The target is a rhodanese-related sulfurtransferase from Kaistia.

Target sequence: MTRSLKSLDAQAVARLQKEGALLVDVREPGEYAQAHIPGSQNIALSRLDVSELPLAPEQRVVFFCAGGTRTSNNASRLVAKAGRAEAYVMQGGISAWRSAGLPVESVQRDPAKDAQPGQSFFSRLLGR

Starting nanobody, numbered sequentially along its chain: EVQLVESGGGLVQAGGSLRLSCVASGIISEINPMAWYRQPPGNERDWVATIPFKKTFYADSVKGRFTVSRDNAKNTLYLQMNSLEPEDTATYYCWDQVRQIWGQGTLVTVSS

Folding the sequences together gives this model.
């Protein structure tokens, strides 16, 4: 039977995450790197068909994008990727998450910077 | 690059206990789901437990005997295994679900 993805608001998604749901950011890696939900996994829609989504048994999954349009337009692909897992979308995407005052982080600190001892230590200290 | 290193495996008699550790080489967010899996000899890797934030999930075969916990200040995940049975013999792996990286594993052998 065809399943649809139920929508959840950002606060409900935050509660599900603390109950063990995996949050999956379907935006492109550059978007994820600049700002993402802590603990979320990035599986871009452009790579969805070739990406693994390993979930523990009974682990729920919540998909989201920037504002909800990409997840809405791709719902059937996301249902298929989730398999038998209970799956949701976050209404309003990461924009709604931010508007609700929930935390975001970025992928910082290129590891290549630690290849420069001495100056790199001083530089790292100043950048903090 | 975050790397995961498991330790604490070994030979133990049935009914005994072991505590496994998984040390991450970098900072892992406390909301980041982490898990333990195990691979019995000649079998597929089986899920053991998942610890997102504070909620834990356990496979039925280990519920009540195993406890997962984490020490976020040390970037370390623990698996306390009590009342061990020969069927628990396996290589135990820790897994970072967000980064999808595995440790190299630590062997637990439970003798009858």

All structures and binding effects here come from computation, not measurement.

Q: Binder Pro33 grazes target Leu22 and Gly39, while Lys55 rests on target Glu19 and Phe57 on Gly20. Are p.Pro33Asn, p.Lys55Asn and p.Phe57Asn together a predicted help, a hindrance, or neither?

A: A large hindrance. No reliable pose emerges, perhaps because small, polar asparagines cannot replace the lost packing. The starting design stays.

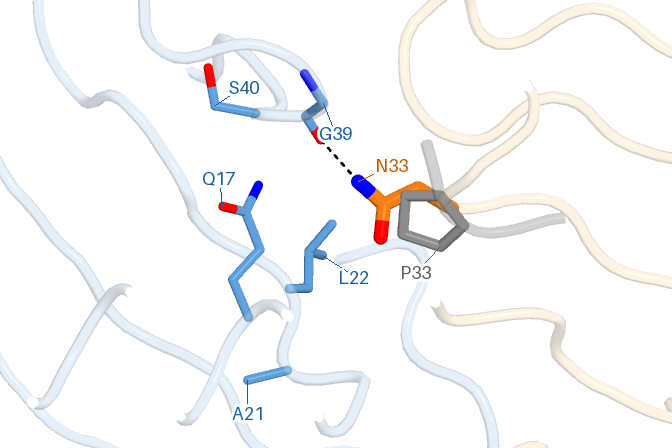
Binder p.Pro33Asn near target Leu22 and Gly39, with the old side chain gray, the new one orange and target residues blue. These views use one predicted model apiece and draw its polar contacts as dashes; the text follows the consensus of the predictions, so the two can differ.

Q: Binder Asn32 brushes target Gly39, Phe53 lies against target Lys18, and Gln97 meets target Leu22 and hydrogen-bonds to Pro54's backbone. Are p.Asn32His, p.Phe53Leu and p.Gln97Pro expected to increase affinity?

A: No; a large decrease is expected, with no dependable pose. Proline cannot donate a hydrogen bond and may distort CDR3, though any of these edits could be responsible.

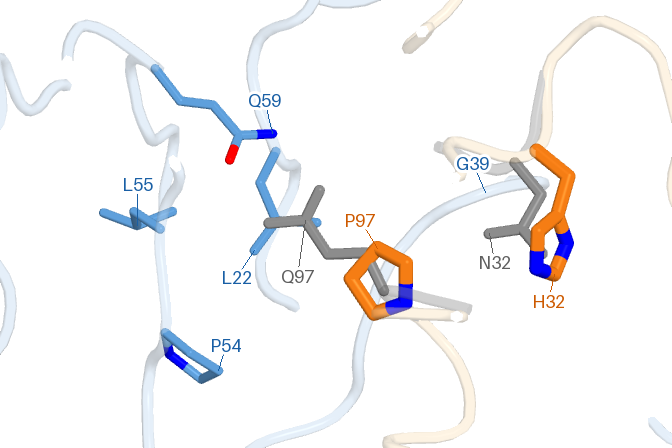
Edits p.Gln97Pro and p.Asn32His overlaid on the earlier pose, near target Leu22, Gly39 and Pro54.

Q: Would you expect p.Asn32Gly alone, removing the CDR1 side chain that skims target Gly39, to loosen the binder's hold?

A: Yes, the predicted hold loosens greatly, and the binder's placement becomes uncertain. Since its contact is so light, Asn32 may matter mainly for shaping the loop.

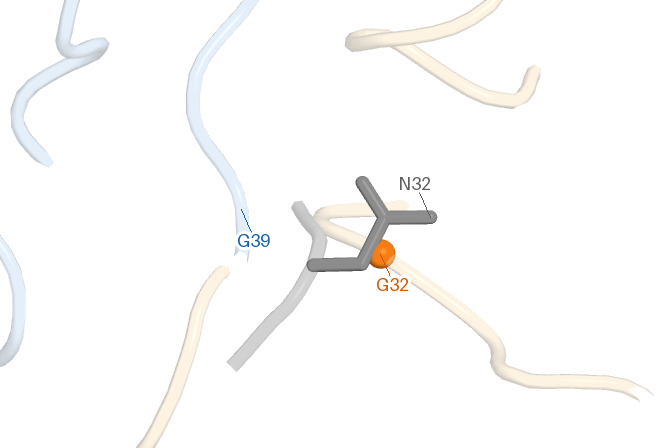
Edit p.Asn32Gly overlaid on the earlier pose, beside target Gly39.

Q: Binder Pro33 lightly touches target Leu22 and Gly39, as Gln100 does target Gln41. Is the variant with p.Pro33Trp and p.Gln100Tyr predicted to improve on the best design so far?

A: No, it is a long step backward, without a convincing pose. CDR1 may need proline's compact, rigid ring, though the two edits' effects cannot be separated.

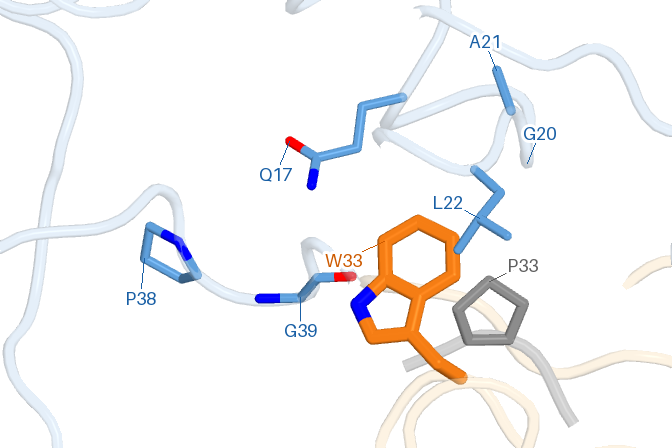
Edit p.Pro33Trp near target Leu22, Pro38 and Gly39.

Q: Binder Ile31 sits against target Gln17 and Pro38, and Phe57 covers target Gly20. Should p.Ile31Thr with p.Phe57Ala be considered a gain-of-binding variant?

A: No, it loses much of its predicted binding and has no trustworthy pose. Both edits remove nonpolar surface, probably weakening the packing of CDR1 and CDR2.

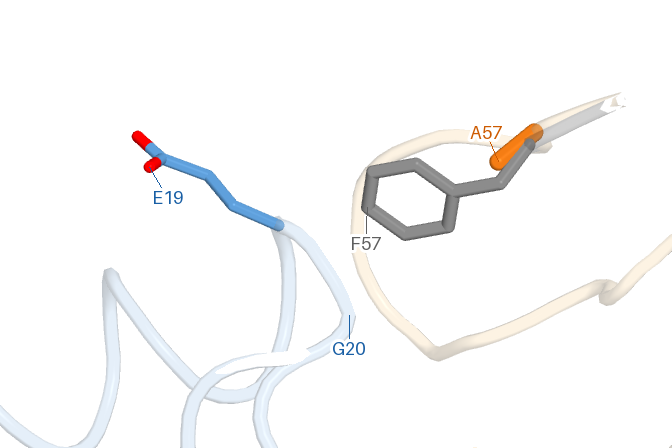
Edit p.Phe57Ala overlaid on the earlier pose, near target Glu19 and Gly20.

Q: Binder Gly26 makes no lasting contact, while Ile31 leans on target Gln17 and Pro38. How do p.Gly26Arg and p.Ile31Phe alter the interaction?

A: The modelled interaction is enhanced, and both edits carry forward. Phe31 keeps those partners and adds target Lys18, whereas Arg26 finds no steady partner. The broader ring is the likelier cause, although it is not tested alone.

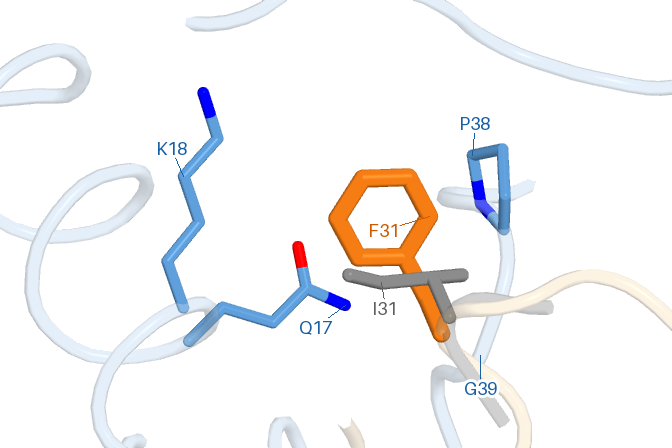
Edit p.Ile31Phe near target Gln17, Lys18 and Pro38.

Q: In the binder's CDR2, Pro52 meets target Gly20, Phe53 meets Lys18, and Phe57 now meets Ala56 and Gln59. What is your verdict on p.Pro52Thr, p.Phe53Tyr and p.Phe57Trp?

A: A predicted help, and all three are kept. Thr52 and Tyr53 retain the old contacts. Trp57 spans target Gly20, Ala56 and Gln59 and hydrogen-bonds to Pro57's backbone. Its ring NH, which phenylalanine lacks, may explain part of the gain. Elsewhere, binder Ser29, Pro33 and Thr50 settle against target Pro38, Leu22 and Ala56, respectively.

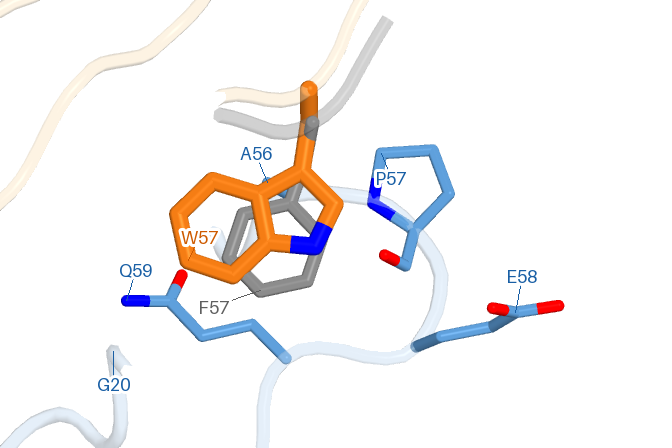
Edit p.Phe57Trp near target Gly20, Ala56, Pro57 and Gln59.

Q: Binder Tyr53 rests on target Lys18, and Lys55 lies along target Glu19 and Gly20. Are p.Tyr53Phe and p.Lys55Arg expected to increase affinity?

A: No; little change is expected, and neither is adopted. The contacts persist, suggesting that the tyrosine hydroxyl is dispensable and that either long, positive side chain suits the acidic target Glu19.

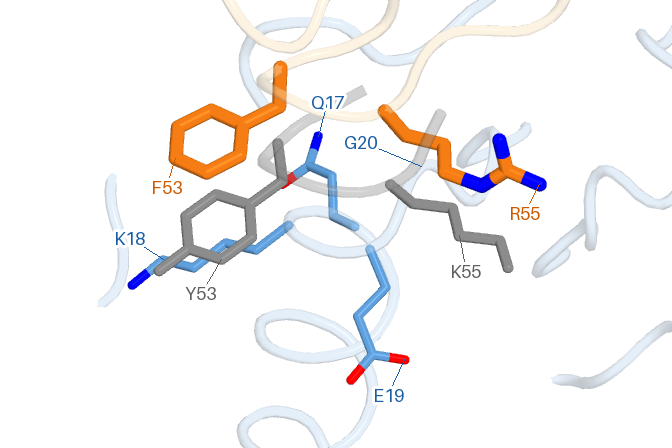
Edits p.Lys55Arg and p.Tyr53Phe near target Lys18, Glu19 and Gly20.

Q: Binder Ser29 touches target Pro38, and Val98 nestles against target Gly39, Ser40 and Gln41. Would you expect p.Ser29Gln and p.Val98Thr to loosen the hold?

A: Yes, the computed hold loosens. Gln29 hydrogen-bonds to target Glu105, but Thr98 retains only target Gln41. The new bond apparently fails to repay the lost packing.

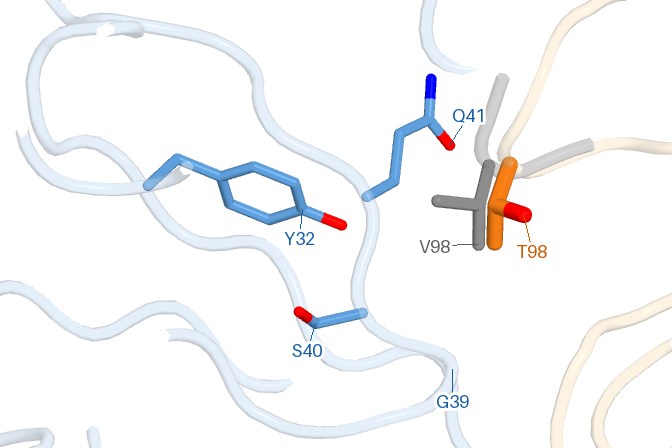
Edit p.Val98Thr near target Gly39, Ser40 and Gln41.

Q: Binder Arg26 grazes target Gln108 and Asp110, and Phe31 covers target Gln17 and Lys18. Binder Trp57 engages target Gly20, Ala56, Gln59 and Pro57's backbone. Are p.Arg26Gly, p.Phe31Asn and p.Trp57Tyr a predicted improvement?

A: No, a major setback, leaving no credible pose. Removing one aromatic side chain and shrinking another plausibly undermines two anchors at once.

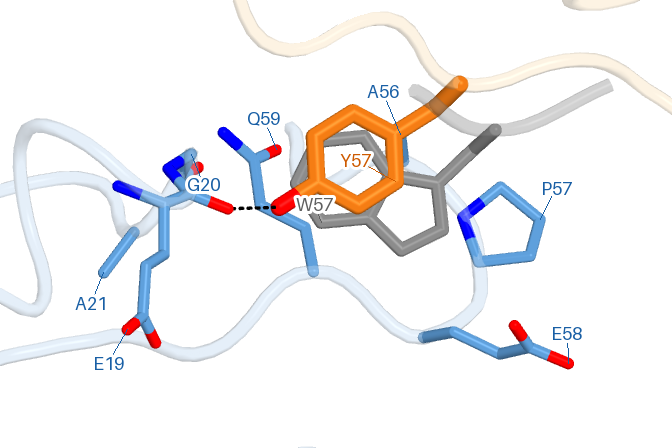
Edit p.Trp57Tyr near target Gly20, Ala56, Pro57 and Gln59.

Q: Binder Ser29, Pro33 and Tyr53 contact target Pro38, Leu22 and Lys18, respectively. Do p.Ser29Asn, p.Pro33Glu and p.Tyr53Phe make a gain-of-binding variant?

A: No, predicted binding falls sharply, and the pose is unresolved. Phe53 is tolerated in other designs, so suspicion falls on the remaining edits, especially replacing proline with a charge beside the target's nonpolar Leu22.

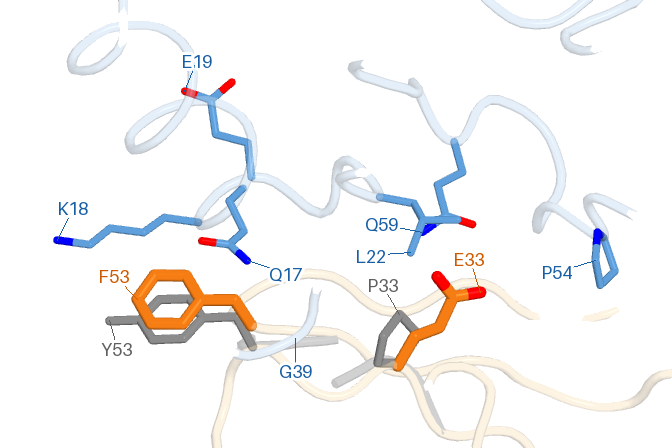
Edits p.Pro33Glu and p.Tyr53Phe overlaid on the earlier pose, near target Lys18 and Leu22.

Q: Binder Arg26 skims target Gln108 and Asp110, and Ser29 sits on target Pro38. How do p.Arg26Asn and p.Ser29Leu alter the interaction?

A: The modelled interaction is greatly diminished. Neither new residue holds a contact, and the pose shifts. Binder Phe31 trades target Gln17 and Lys18 for Pro38, while binder Pro33 moves to target Gly39, leaving Leu22 to binder Gln97. The edited positions may help set how CDR1 sits.

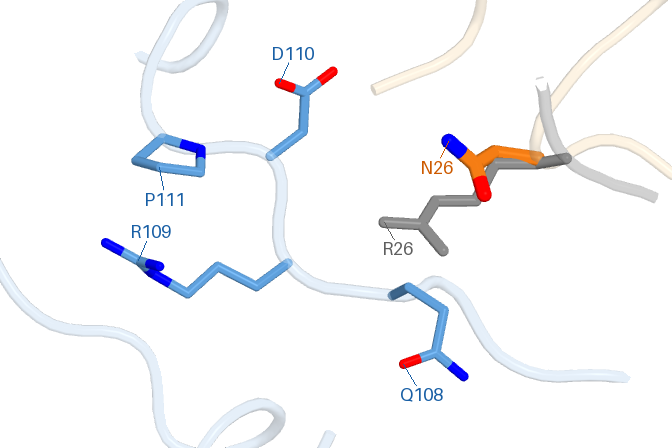
Edit p.Arg26Asn near target Gln108 and Asp110.

Q: Binder Ser29, Thr52 and Tyr53 rest on target Pro38, Gly20 and Lys18, respectively. Would you judge p.Ser29Arg, p.Thr52Ala and p.Tyr53His a help, a hindrance, or neither?

A: A predicted hindrance. Arg29 forms a salt bridge with target Glu105, while Ala52 and His53 keep the old partners, so the contacts do not readily explain the decline.

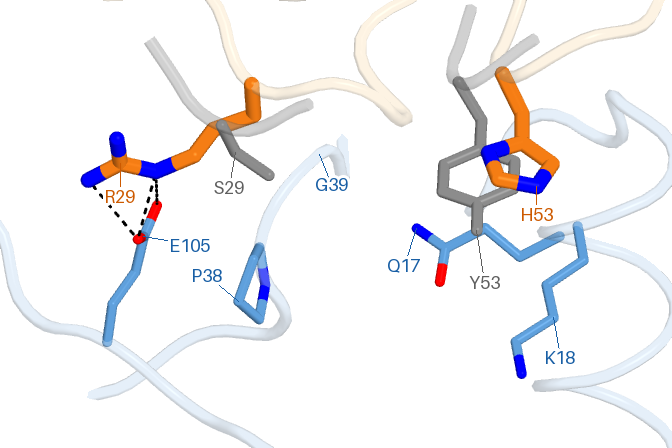
Edits p.Ser29Arg and p.Tyr53His near target Lys18, Pro38 and Glu105.

Q: Binder Thr50 lies against target Ala56, and Thr52 against target Gly20. Are p.Thr50Glu and p.Thr52Ile expected to increase affinity?

A: No; a steep decrease is expected. The binder adopts a different pose, with Glu50 salt-bridged to target Arg47 and Ile52 against target Arg47 and Val50. The original site may not accommodate the added charge and bulk.

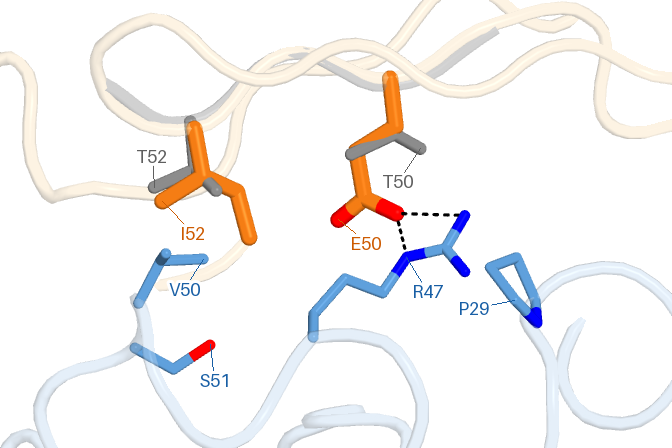
Edits p.Thr52Ile and p.Thr50Glu near target Arg47 and Val50, with the earlier binder overlaid on the variant's pose.

Q: Binder Gln100, in CDR3, only brushes target Gln41, Glu52 and Pro54. Would you expect p.Gln100Lys to loosen the hold?

A: No, the predicted hold tightens, and the edit is kept. Lys100 merely grazes target Gln41, but the pose shifts and binder Gln97's backbone gains a hydrogen bond to that residue. Binder Ser29, Thr50 and Trp95 lose their packing against target Pro38, Ala56 and Pro54. Lysine makes no salt bridge, so the benefit seems indirect.

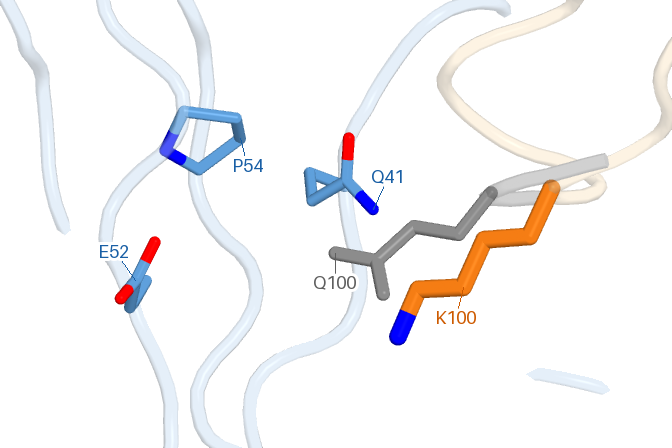
Edit p.Gln100Lys near target Gln41, Glu52 and Pro54.

Q: Binder Arg26 now lacks a steady partner, Asn32 skims target Gly39, and Lys55 lines target Glu19 and Gly20. Are p.Arg26Glu, p.Asn32Leu and p.Lys55Phe predicted to improve on the best design so far?

A: No, they fall far behind, with no reliable pose. Losing Asn32 might suffice, given the glycine result, though removing positive charge beside target Glu19 could contribute.

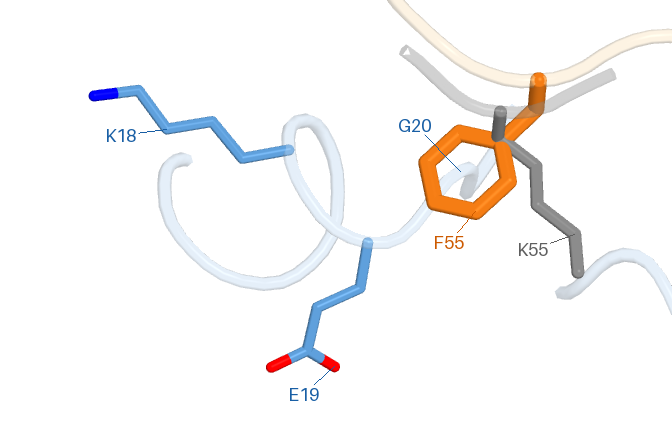
Edit p.Lys55Phe near target Lys18, Glu19 and Gly20.

Q: Binder Ser29 lightly touches target Pro38 and Gly39, while Phe31 presses on target Gln17 and Lys18. Should p.Ser29Gly with p.Phe31His count as a gain-of-binding variant?

A: No, it loses predicted binding. The pose shifts, Gly29 has no stable contact, and His31 lies on target Pro38 instead. A smaller, more polar ring probably suits the hydrocarbon stems of target Gln17 and Lys18 less well.

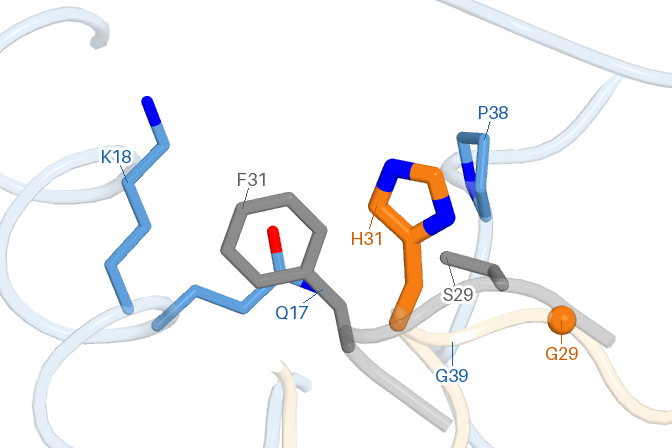
Edits p.Phe31His and p.Ser29Gly near target Gln17, Lys18 and Pro38.

The best design overall carries p.Gly26Arg, p.Ile31Phe, p.Pro52Thr, p.Phe53Tyr, p.Phe57Trp and p.Gln100Lys. It is predicted to bind far better than the start, through a confidently modelled interface.

Final sequence: EVQLVESGGGLVQAGGSLRLSCVASRIISEFNPMAWYRQPPGNERDWVATITYKKTWYADSVKGRFTVSRDNAKNTLYLQMNSLEPEDTATYYCWDQVRKIWGQGTLVTVSS

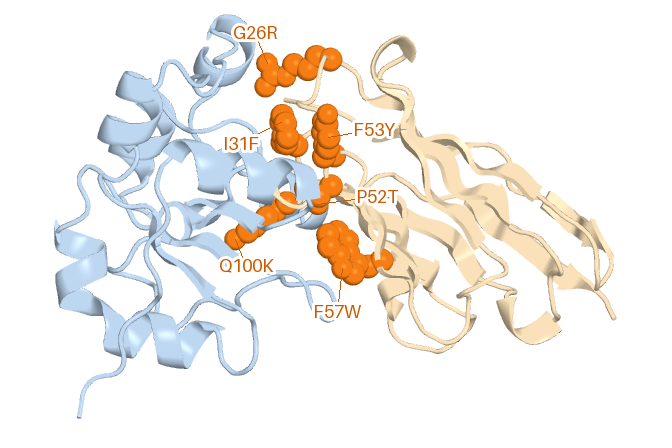
The final complex, with the target pale blue, the binder pale orange and side chains that differ from the start as orange spheres.

Against this target, the predictions favor aromatic binder side chains: Phe31 on target Gln17 and Lys18, tyrosine or phenylalanine at 53 on Lys18, and Trp57 across target Gly20, Ala56 and Gln59, hydrogen-bonded to Pro57's backbone. Binder Trp47 also rests on Pro57, and lysine or arginine at 55 suits target Glu19. In CDR3, they favor polar Gln97 for hydrogen bonds to target Gln41 and Pro54's backbone, nonpolar Val98 against target Gly39, and lysine at 100.

They also favor leaving binder Ser29, Asn32 and Pro33 alone, and avoiding smaller polar residues at 31 or added charge and bulk at 50 and 52. New salt bridges to target Glu105 or Arg47 appear only in variants predicted to be weaker. Only p.Asn32Gly and p.Gln100Lys are tested singly, so the other preferences are inferred from combined edits and modelled contacts.